Side-chain replacements in a minibinder against a YpiF family protein

The target is a YpiF family protein from Bacillaceae.

Target sequence: MKWTFKETGMYEESKEYVDSLIIPMNPITFGAQMKQFSSMHEFMTILTMEVEKQLKGRLLLMPALTYWSEGQEKAGLIDIWKVKLAEAEFKHIFWITSDSEWKRYEDKLPGTLLWIPAIGLEYLEEGQARQMMNDQVRQIIDMLTQSWNK

Starting binder sequence: SESFARRPVRSVLRFFAKVATEDLKDPKAERKIAAILREFDESGTDDLDKLQAFALAGALVVIHASGDDKATREKAALYGDQMGEEAVRRLLAD

Here is the predicted structure of the unmutated complex.
Amino acid sequence: MKWTFKETGMYEESKEYVDSLIIPMNPITFGAQMKQFSSMHEFMTILTMEVEKQLKGRLLLMPALTYWSEGQEKAGLIDIWKVKLAEAEFKHIFWITSDSEWKRYEDKLPGTLLWIPAIGLEYLEEGQARQMMNDQVRQIIDMLTQSWNK
Amino acid sequence: SESFARRPVRSVLRFFAKVATEDLKDPKAERKIAAILREFDESGTDDLDKLQAFALAGALVVIHASGDDKATREKAALYGDQMGEEAVRRLLAD
Repeated sequence: MKWTFKETGMYEESKEYVDSLIIPMNPITFGAQMKQFSSMHEFMTILTMEVEKQLKGRLLLMPALTYWSEGQEKAGLIDIWKVKLAEAEFKHIFWITSDSEWKRYEDKLPGTLLWIPAIGLEYLEEGQARQMMNDQVRQIIDMLTQSWNK
Repeated sequence: SESFARRPVRSVLRFFAKVATEDLKDPKAERKIAAILREFDESGTDDLDKLQAFALAGALVVIHASGDDKATREKAALYGDQMGEEAVRRLLAD
């Protein structure tokens, strides 16, 4: 299930089966690192959309949680999300990111932190970029499946 | 079992090993990626910055091996600067 008007309209009747939440976490900035962070964002968008597509019926893919790479108070952001997630019935929560700083907050996050290396797809040949993405999607699906079987 | 952070990095390194072997047919690039993969395995690290450096090292081997011209070297340098090439060089030197 994607965060769209059409698909979220089915949530109430599907919530017994849609028991897992994926929350992408993407940093943004202006200046010298804009290309790096936009590349990370594009990579994360393609990855998470394909993961939802292959595992549809169990996942709700949230819009990316977007924050400033510097100055964002991450602990307070987690506190706000904890309150909202406590109002929901998700059995499994997955936070997915290429931002390594979230490791410091792993114990504070409800659910599981999934860190993925940032790969600049724009530096690869189109066929190579597609195969790289497929391999990463496979790794995420395997990790999700393992978490569900626990 | 291998940590969740290490699985995607192993997948990346194996992918670049295939590129070096099947697409580039470059035994030197293949050996460099195999060495990076051995160091990755032996390190056992879960440090995310080091894990990112391993993934970047694999990418840089392939980008550099894709051509010996100025444009390829500039692309590799730009990618390295954006993705922390200095951390990678330090990792590979140690």

Every structure and binding outcome described here is computed, not measured.

With Phe4Val and Leu48His in the binder, predicted engagement of the target falls sharply. In the starting design, which remains the baseline, Phe4 rests on the target's Thr112, Leu114 and Met143, and Leu48 on its Ser100, Lys103 and Trp115. The variant has no reliable placement. Valine is shorter and histidine more polar, so either could undermine nonpolar packing.

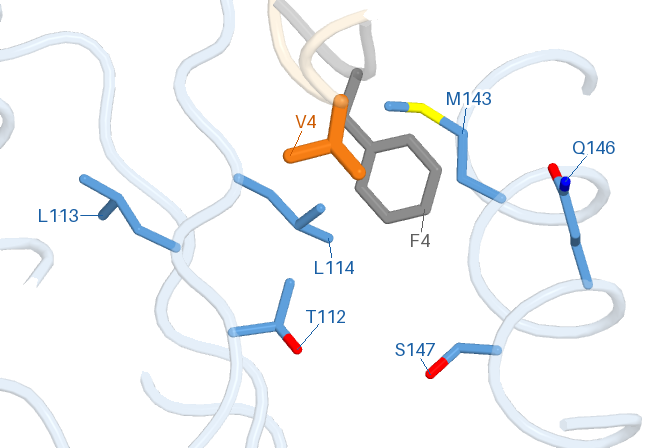
Phe4Val beside the target's Thr112, Leu114 and Met143, with the old side chain gray, the new one orange and target residues blue. Dashes in these pictures mark polar contacts in a single prediction; the text goes by what most predictions agree on, which may be fewer bonds.

Grafting Arg7Tyr and Tyr79Leu onto the baseline loosens its predicted grip, and both are dropped. Position 7 trades a hydrogen bond to the target's Gln146 for packing against Gln139, while Leu79 meets the target's Tyr123 as the tyrosine did. The lost bond or the smaller surface of leucine may be responsible.

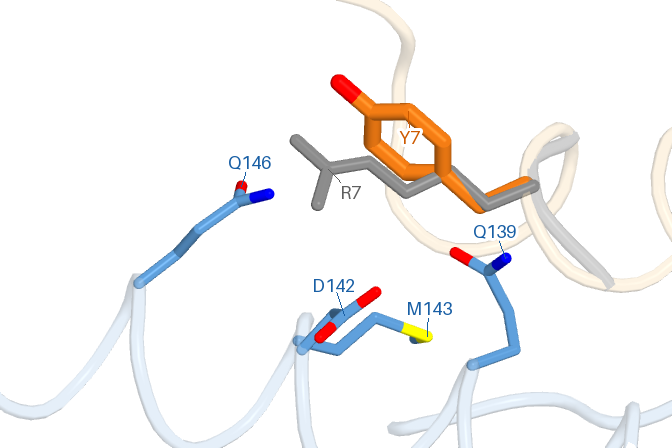
Arg7Tyr with the target's Gln139 and Gln146.

The model says Phe4Met and Val12Ala leave the interface about as strong, so the baseline stands. Met4 keeps the target's Leu114 and Met143 but not Thr112, and Ala12 keeps Met132 but not Ile119. Flexible, nonpolar methionine seems an adequate substitute for the ring.

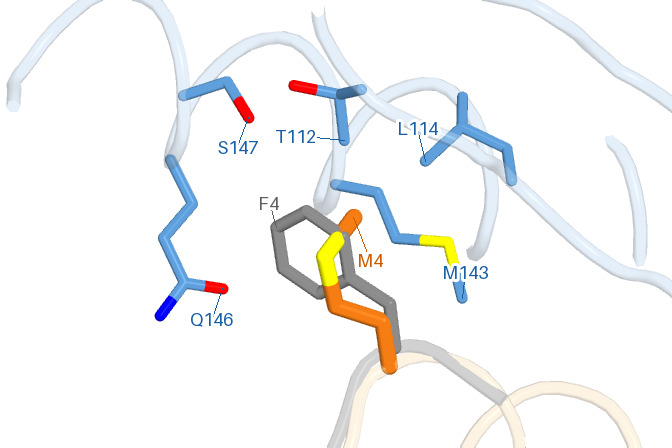
Phe4Met with the target's Thr112, Leu114 and Met143.

For Ala5Glu with Phe16Arg, the computed verdict is much worse, and neither is kept. In the baseline's first helix, Ala5 grazes the target's Trp115 and Phe16 lies against its Leu124 and Met132. The variant's position on the target is uncertain. Both replacements put charge beside nonpolar groups, where shedding water is probably costly.

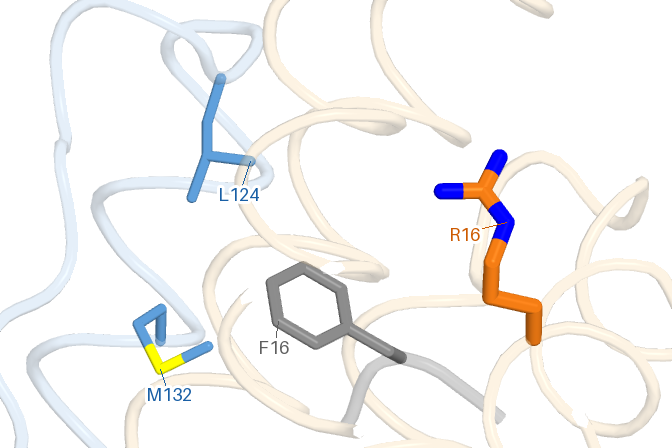
Phe16Arg, laid onto the baseline's pose, with the target's Leu124 and Met132.

Engagement by the Phe15Lys and Leu48Ala variant is predicted to wane greatly, and it is discarded. Phe15 had covered the target's Gln128, Gln131 and Met132, and Leu48 had reached its Trp115. No dependable arrangement emerges for the new residues. Replacing a ring with a charge, or leucine with a mere methyl group, could each remove needed packing.

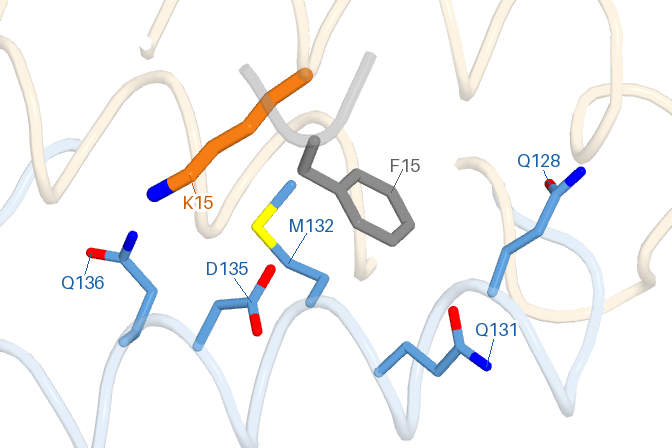
Phe15Lys, laid onto the baseline's pose, with the target's Gln128, Gln131 and Met132.

Adding Pro8Ser and Asp68Asn improves the predicted grip, and this design becomes the baseline. Pro8 packed against the target's Ile116, Pro117 and Met143. Ser8 gives that up, but retains a backbone hydrogen bond to the target's Gln136 and adds side-chain bonding to it. The binder's Phe4 leaves Thr112 and gains Ile116, Gln139 and Ile140, suggesting that the first helix settles differently. Its Arg7 loses the bond to Gln146, which therefore looks dispensable. Loop position 68 has no steady contact before or after, though an indirect contribution remains possible.

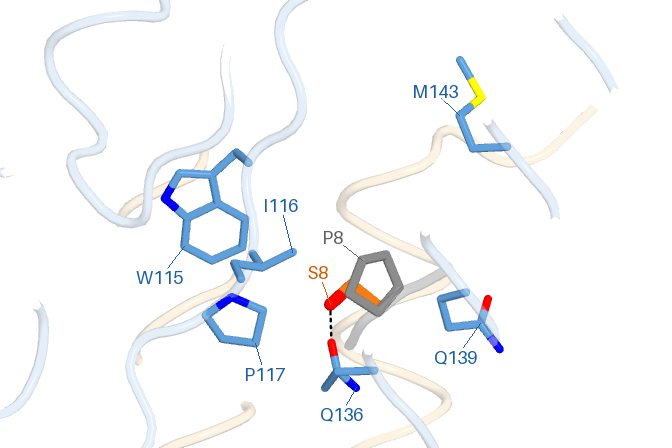
Pro8Ser with the target's Ile116, Pro117, Gln136 and Met143.

With Phe15Leu and Ile63Val, the modelled interface holds its strength, and the baseline is retained. Leu15 still covers the target's Gln131 and Met132, though no longer Gln128, and position 63 only brushes the target's Tyr123 either way. An aromatic ring appears unnecessary at 15.

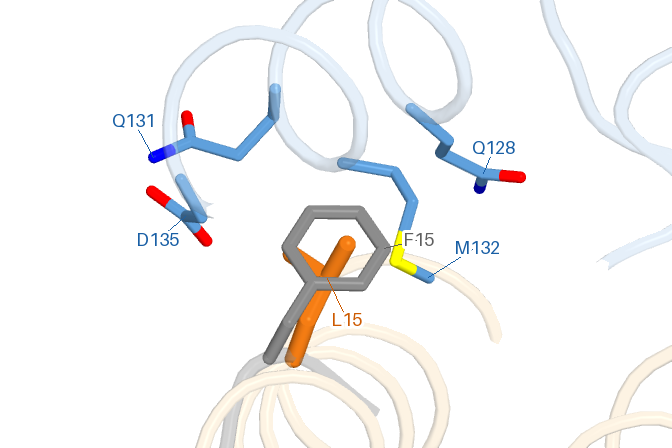
Phe15Leu with the target's Gln128, Gln131 and Met132.

The binding forecast for Gln52Asn with Gln82Thr is steady, and neither is adopted. Gln52, in the binder's third helix, packs against the target's Trp115, Pro117 and Ala118 and hydrogen-bonds to the Ala118 backbone. The shorter asparagine reaches only Trp115. Thr82 meets the target's Gln36, which Gln82 merely skimmed. This may compensate, or the lost contacts may matter little.

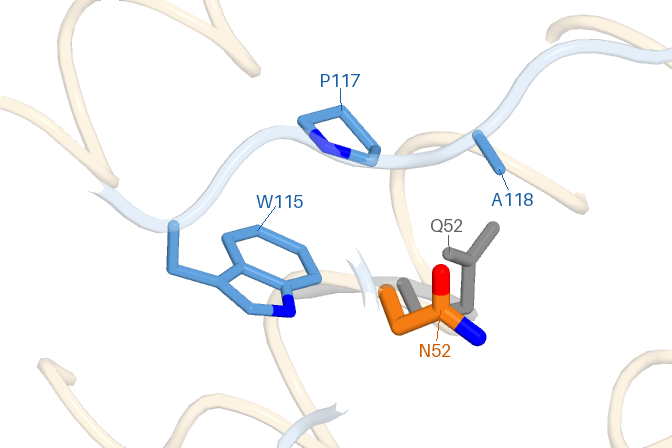
Gln52Asn with the target's Trp115, Pro117 and Ala118.

The Phe4Ile and Phe15Trp variant is predicted to engage the target far more weakly and is set aside. Ile4 keeps the target's Leu114, Gln139 and Met143 but loses Ile116 and Ile140, while Trp15 meets the same residues as Phe15. Isoleucine, like valine, branches next to the backbone and may fit this helical site poorly, although tryptophan's bulk could also be the cause.

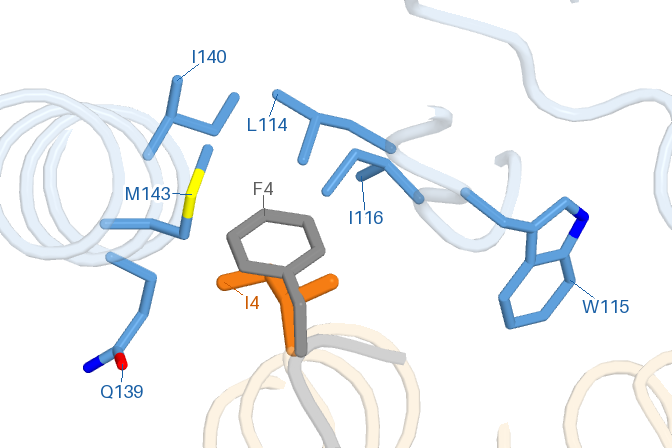
Phe4Ile with the target's Leu114, Ile116, Gln139, Ile140 and Met143.

Grafting on Val19Met, Lys25Gly and Lys75Thr tightens the predicted grip, and all pass into the baseline. Val19 reached only the target's Gln128, whereas the longer Met19 also meets Leu124, plausibly extending the nonpolar seam along the first helix. Thr75 largely withdraws from the target's Tyr123, which gains packing from the binder's Ala71 and a hydrogen bond from its Glu74 while losing its Tyr79. Loop position 25 makes no lasting contact in either form. The credit cannot be divided among the replacements.

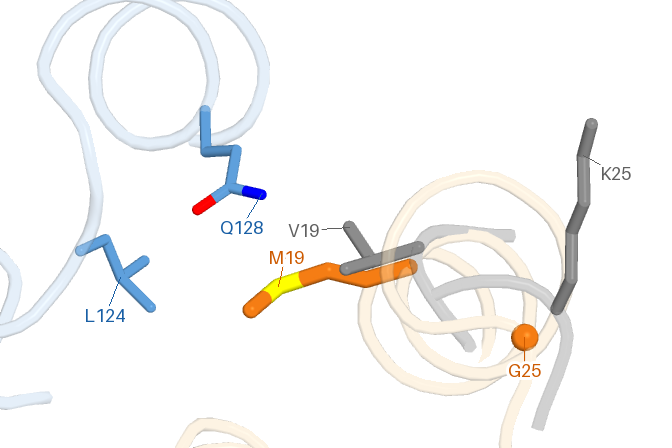
Val19Met and Lys25Gly, with the target's Leu124 and Gln128.

According to the model, Lys70Arg and Glu74His leave the interface about as strong, and the baseline stays. In the binder's fourth helix, His74 preserves the packing and hydrogen bond to the target's Tyr123 but forfeits a salt bridge to its Lys35. Arg70 lacks the close approach that Lys70 made to the like charge of Lys35. Lost attraction and relieved repulsion may cancel, or both may be minor.

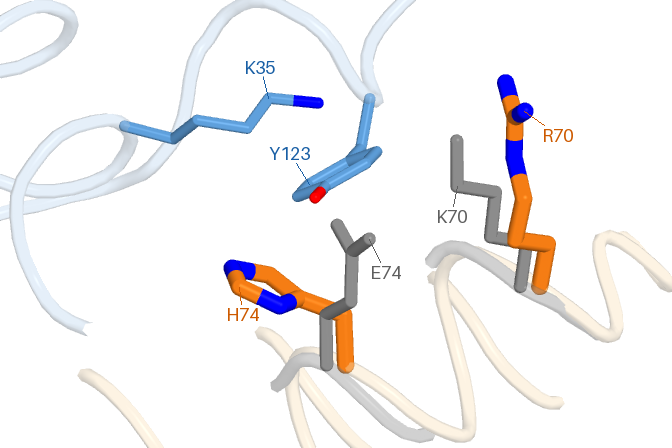
Glu74His and Lys70Arg with the target's Lys35 and Tyr123.

For Leu48Trp with Ile63His, the computed verdict is improved binding, and both are carried forward. Trp48 keeps the target's Ser100, Lys103 and Trp115 and extends to Leu113, while the backbone of the binder's Asp46 gains a hydrogen bond to Lys103. His63 lies against the target's Tyr123, as Ile63 did in the baseline. A broad indole ring plausibly fills the site at 48 better, consistent with the poor showing of designs bearing histidine or alanine there, though His63 may contribute.

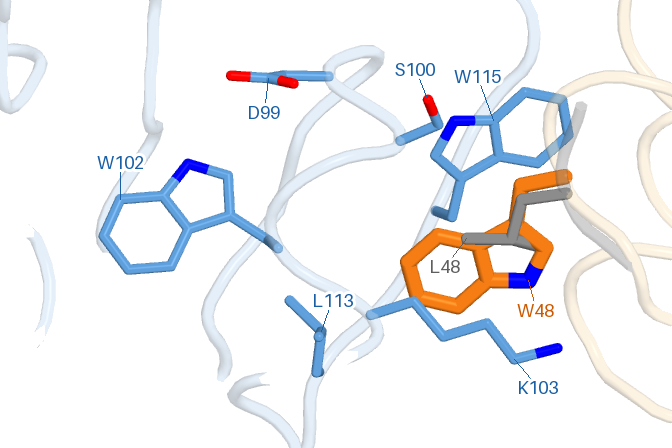
Leu48Trp with the target's Ser100, Lys103, Leu113 and Trp115.

With Leu51Tyr and Glu74Asn, predicted engagement persists essentially unchanged, and neither is retained. Tyr51 leans on the target's Trp115 as leucine did. Asn74 keeps the packing and hydrogen bond to the target's Tyr123 without the salt bridge to Lys35, again suggesting that this charge pair is optional. The binder's Ser8 also loses its bonds to the target's Gln136 at no evident net cost.

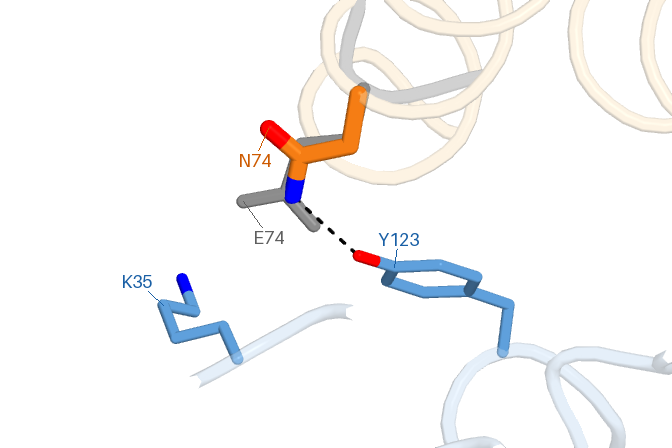
Glu74Asn with the target's Lys35 and Tyr123.

Introducing Asp49Pro and Lys70Arg leaves the expected grip much the same, so the baseline continues. Pro49 packs against the target's Ser100 instead of hydrogen-bonding to it, and is probably tolerated because it sits near the start of a helix. Arg70 again avoids the target's Lys35, without apparent benefit.

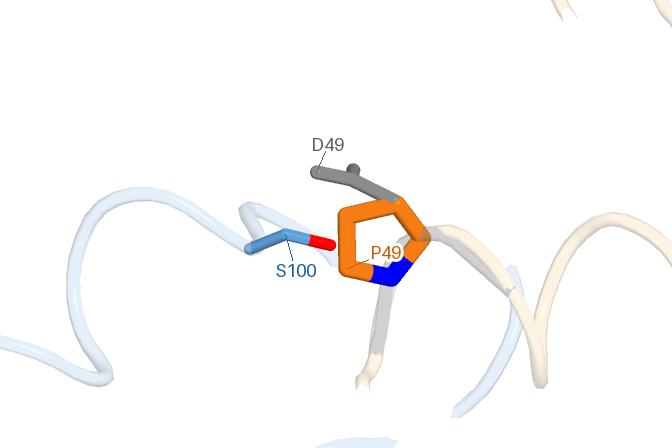
Asp49Pro with the target's Ser100.

The model says Val9Tyr and Asp46Gly weaken the interface severely, and both are rejected. Tyr9 keeps valine's packing on the target's Trp115 and Pro117 and even adds a hydrogen bond to Trp115. However, loop residue 46 loses its backbone bond to the target's Lys103, and the binder's Ser8, Gln52 and Leu78 lose interactions with Gln136, Pro117 and Gln36, respectively. Tyrosine may crowd the interface or glycine may slacken the loop, but the contacts alone do not explain so large a drop.

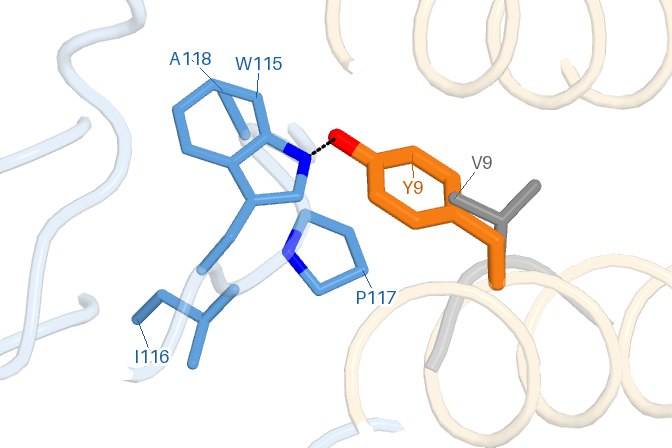
Val9Tyr with the target's Trp115 and Pro117.

The predicted verdict on Phe4Leu with Asn68Met is steady, and they are not taken up. Leu4 loses the target's Trp115 but holds the rest of the patch, including Ile116 and Ile140, which isoleucine missed. Met68 packs against the target's Tyr123, which Asn68 scarcely reached, yet the design gains nothing overall.

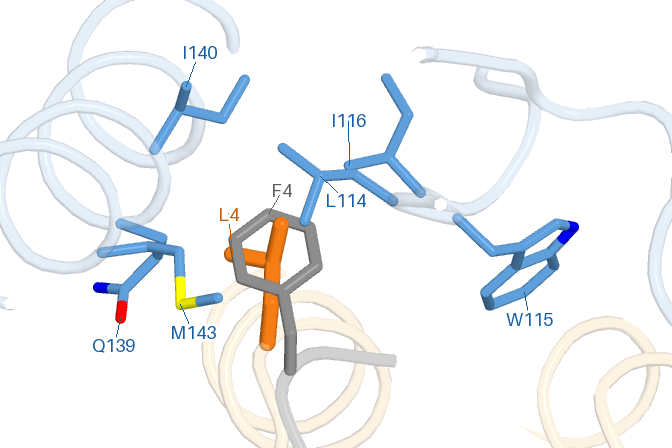
Phe4Leu with the target's Leu114, Trp115, Ile116, Ile140 and Met143.

The best design combines Pro8Ser, Val19Met, Lys25Gly, Leu48Trp, Ile63His, Asp68Asn and Lys75Thr. It has a confidently modelled interface and is predicted to bind far better than the starting design.

Final binder sequence: SESFARRSVRSVLRFFAKMATEDLGDPKAERKIAAILREFDESGTDDWDKLQAFALAGALVVHHASGNDKATRETAALYGDQMGEEAVRRLLAD

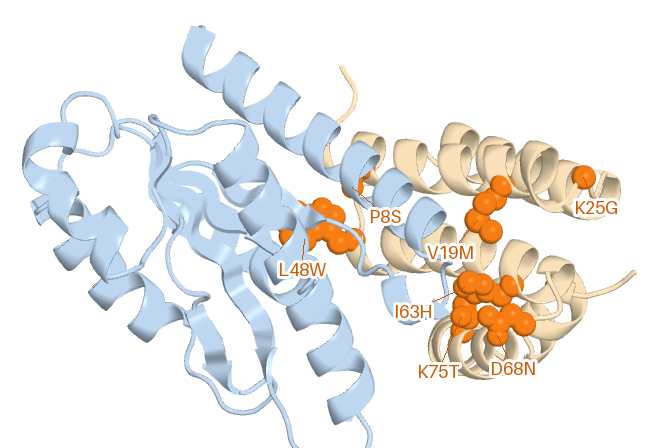
The final complex, with the target pale blue, the binder pale orange and side chains that differ from the start as orange spheres.

The predictions favor a binder whose first helix presents a largely nonpolar face to this target. Position 4 suits phenylalanine, leucine or methionine against the target's Leu114 and Met143. Valine at 9 fits against Trp115 and Pro117, while valine or alanine at 12, phenylalanine or leucine at 15 and phenylalanine at 16 cover Met132. The best design adds serine at 8, facing Gln136, and methionine at 19, reaching Leu124. On the third helix, the predictions favor a large hydrophobic residue at 48, with tryptophan spanning the target's Lys103, Leu113 and Trp115. Binder positions 49, 51, 52, 70 and 74 are more permissive, and the salt bridge to the target's Lys35 seems unnecessary.

The predictions argue against valine or isoleucine at 4, charge at 5, 15 or 16, extra bulk at 9 or 15, glycine at 46, and small or polar side chains at 48. Each of these appears only alongside another replacement, so they are cautions rather than individually established effects.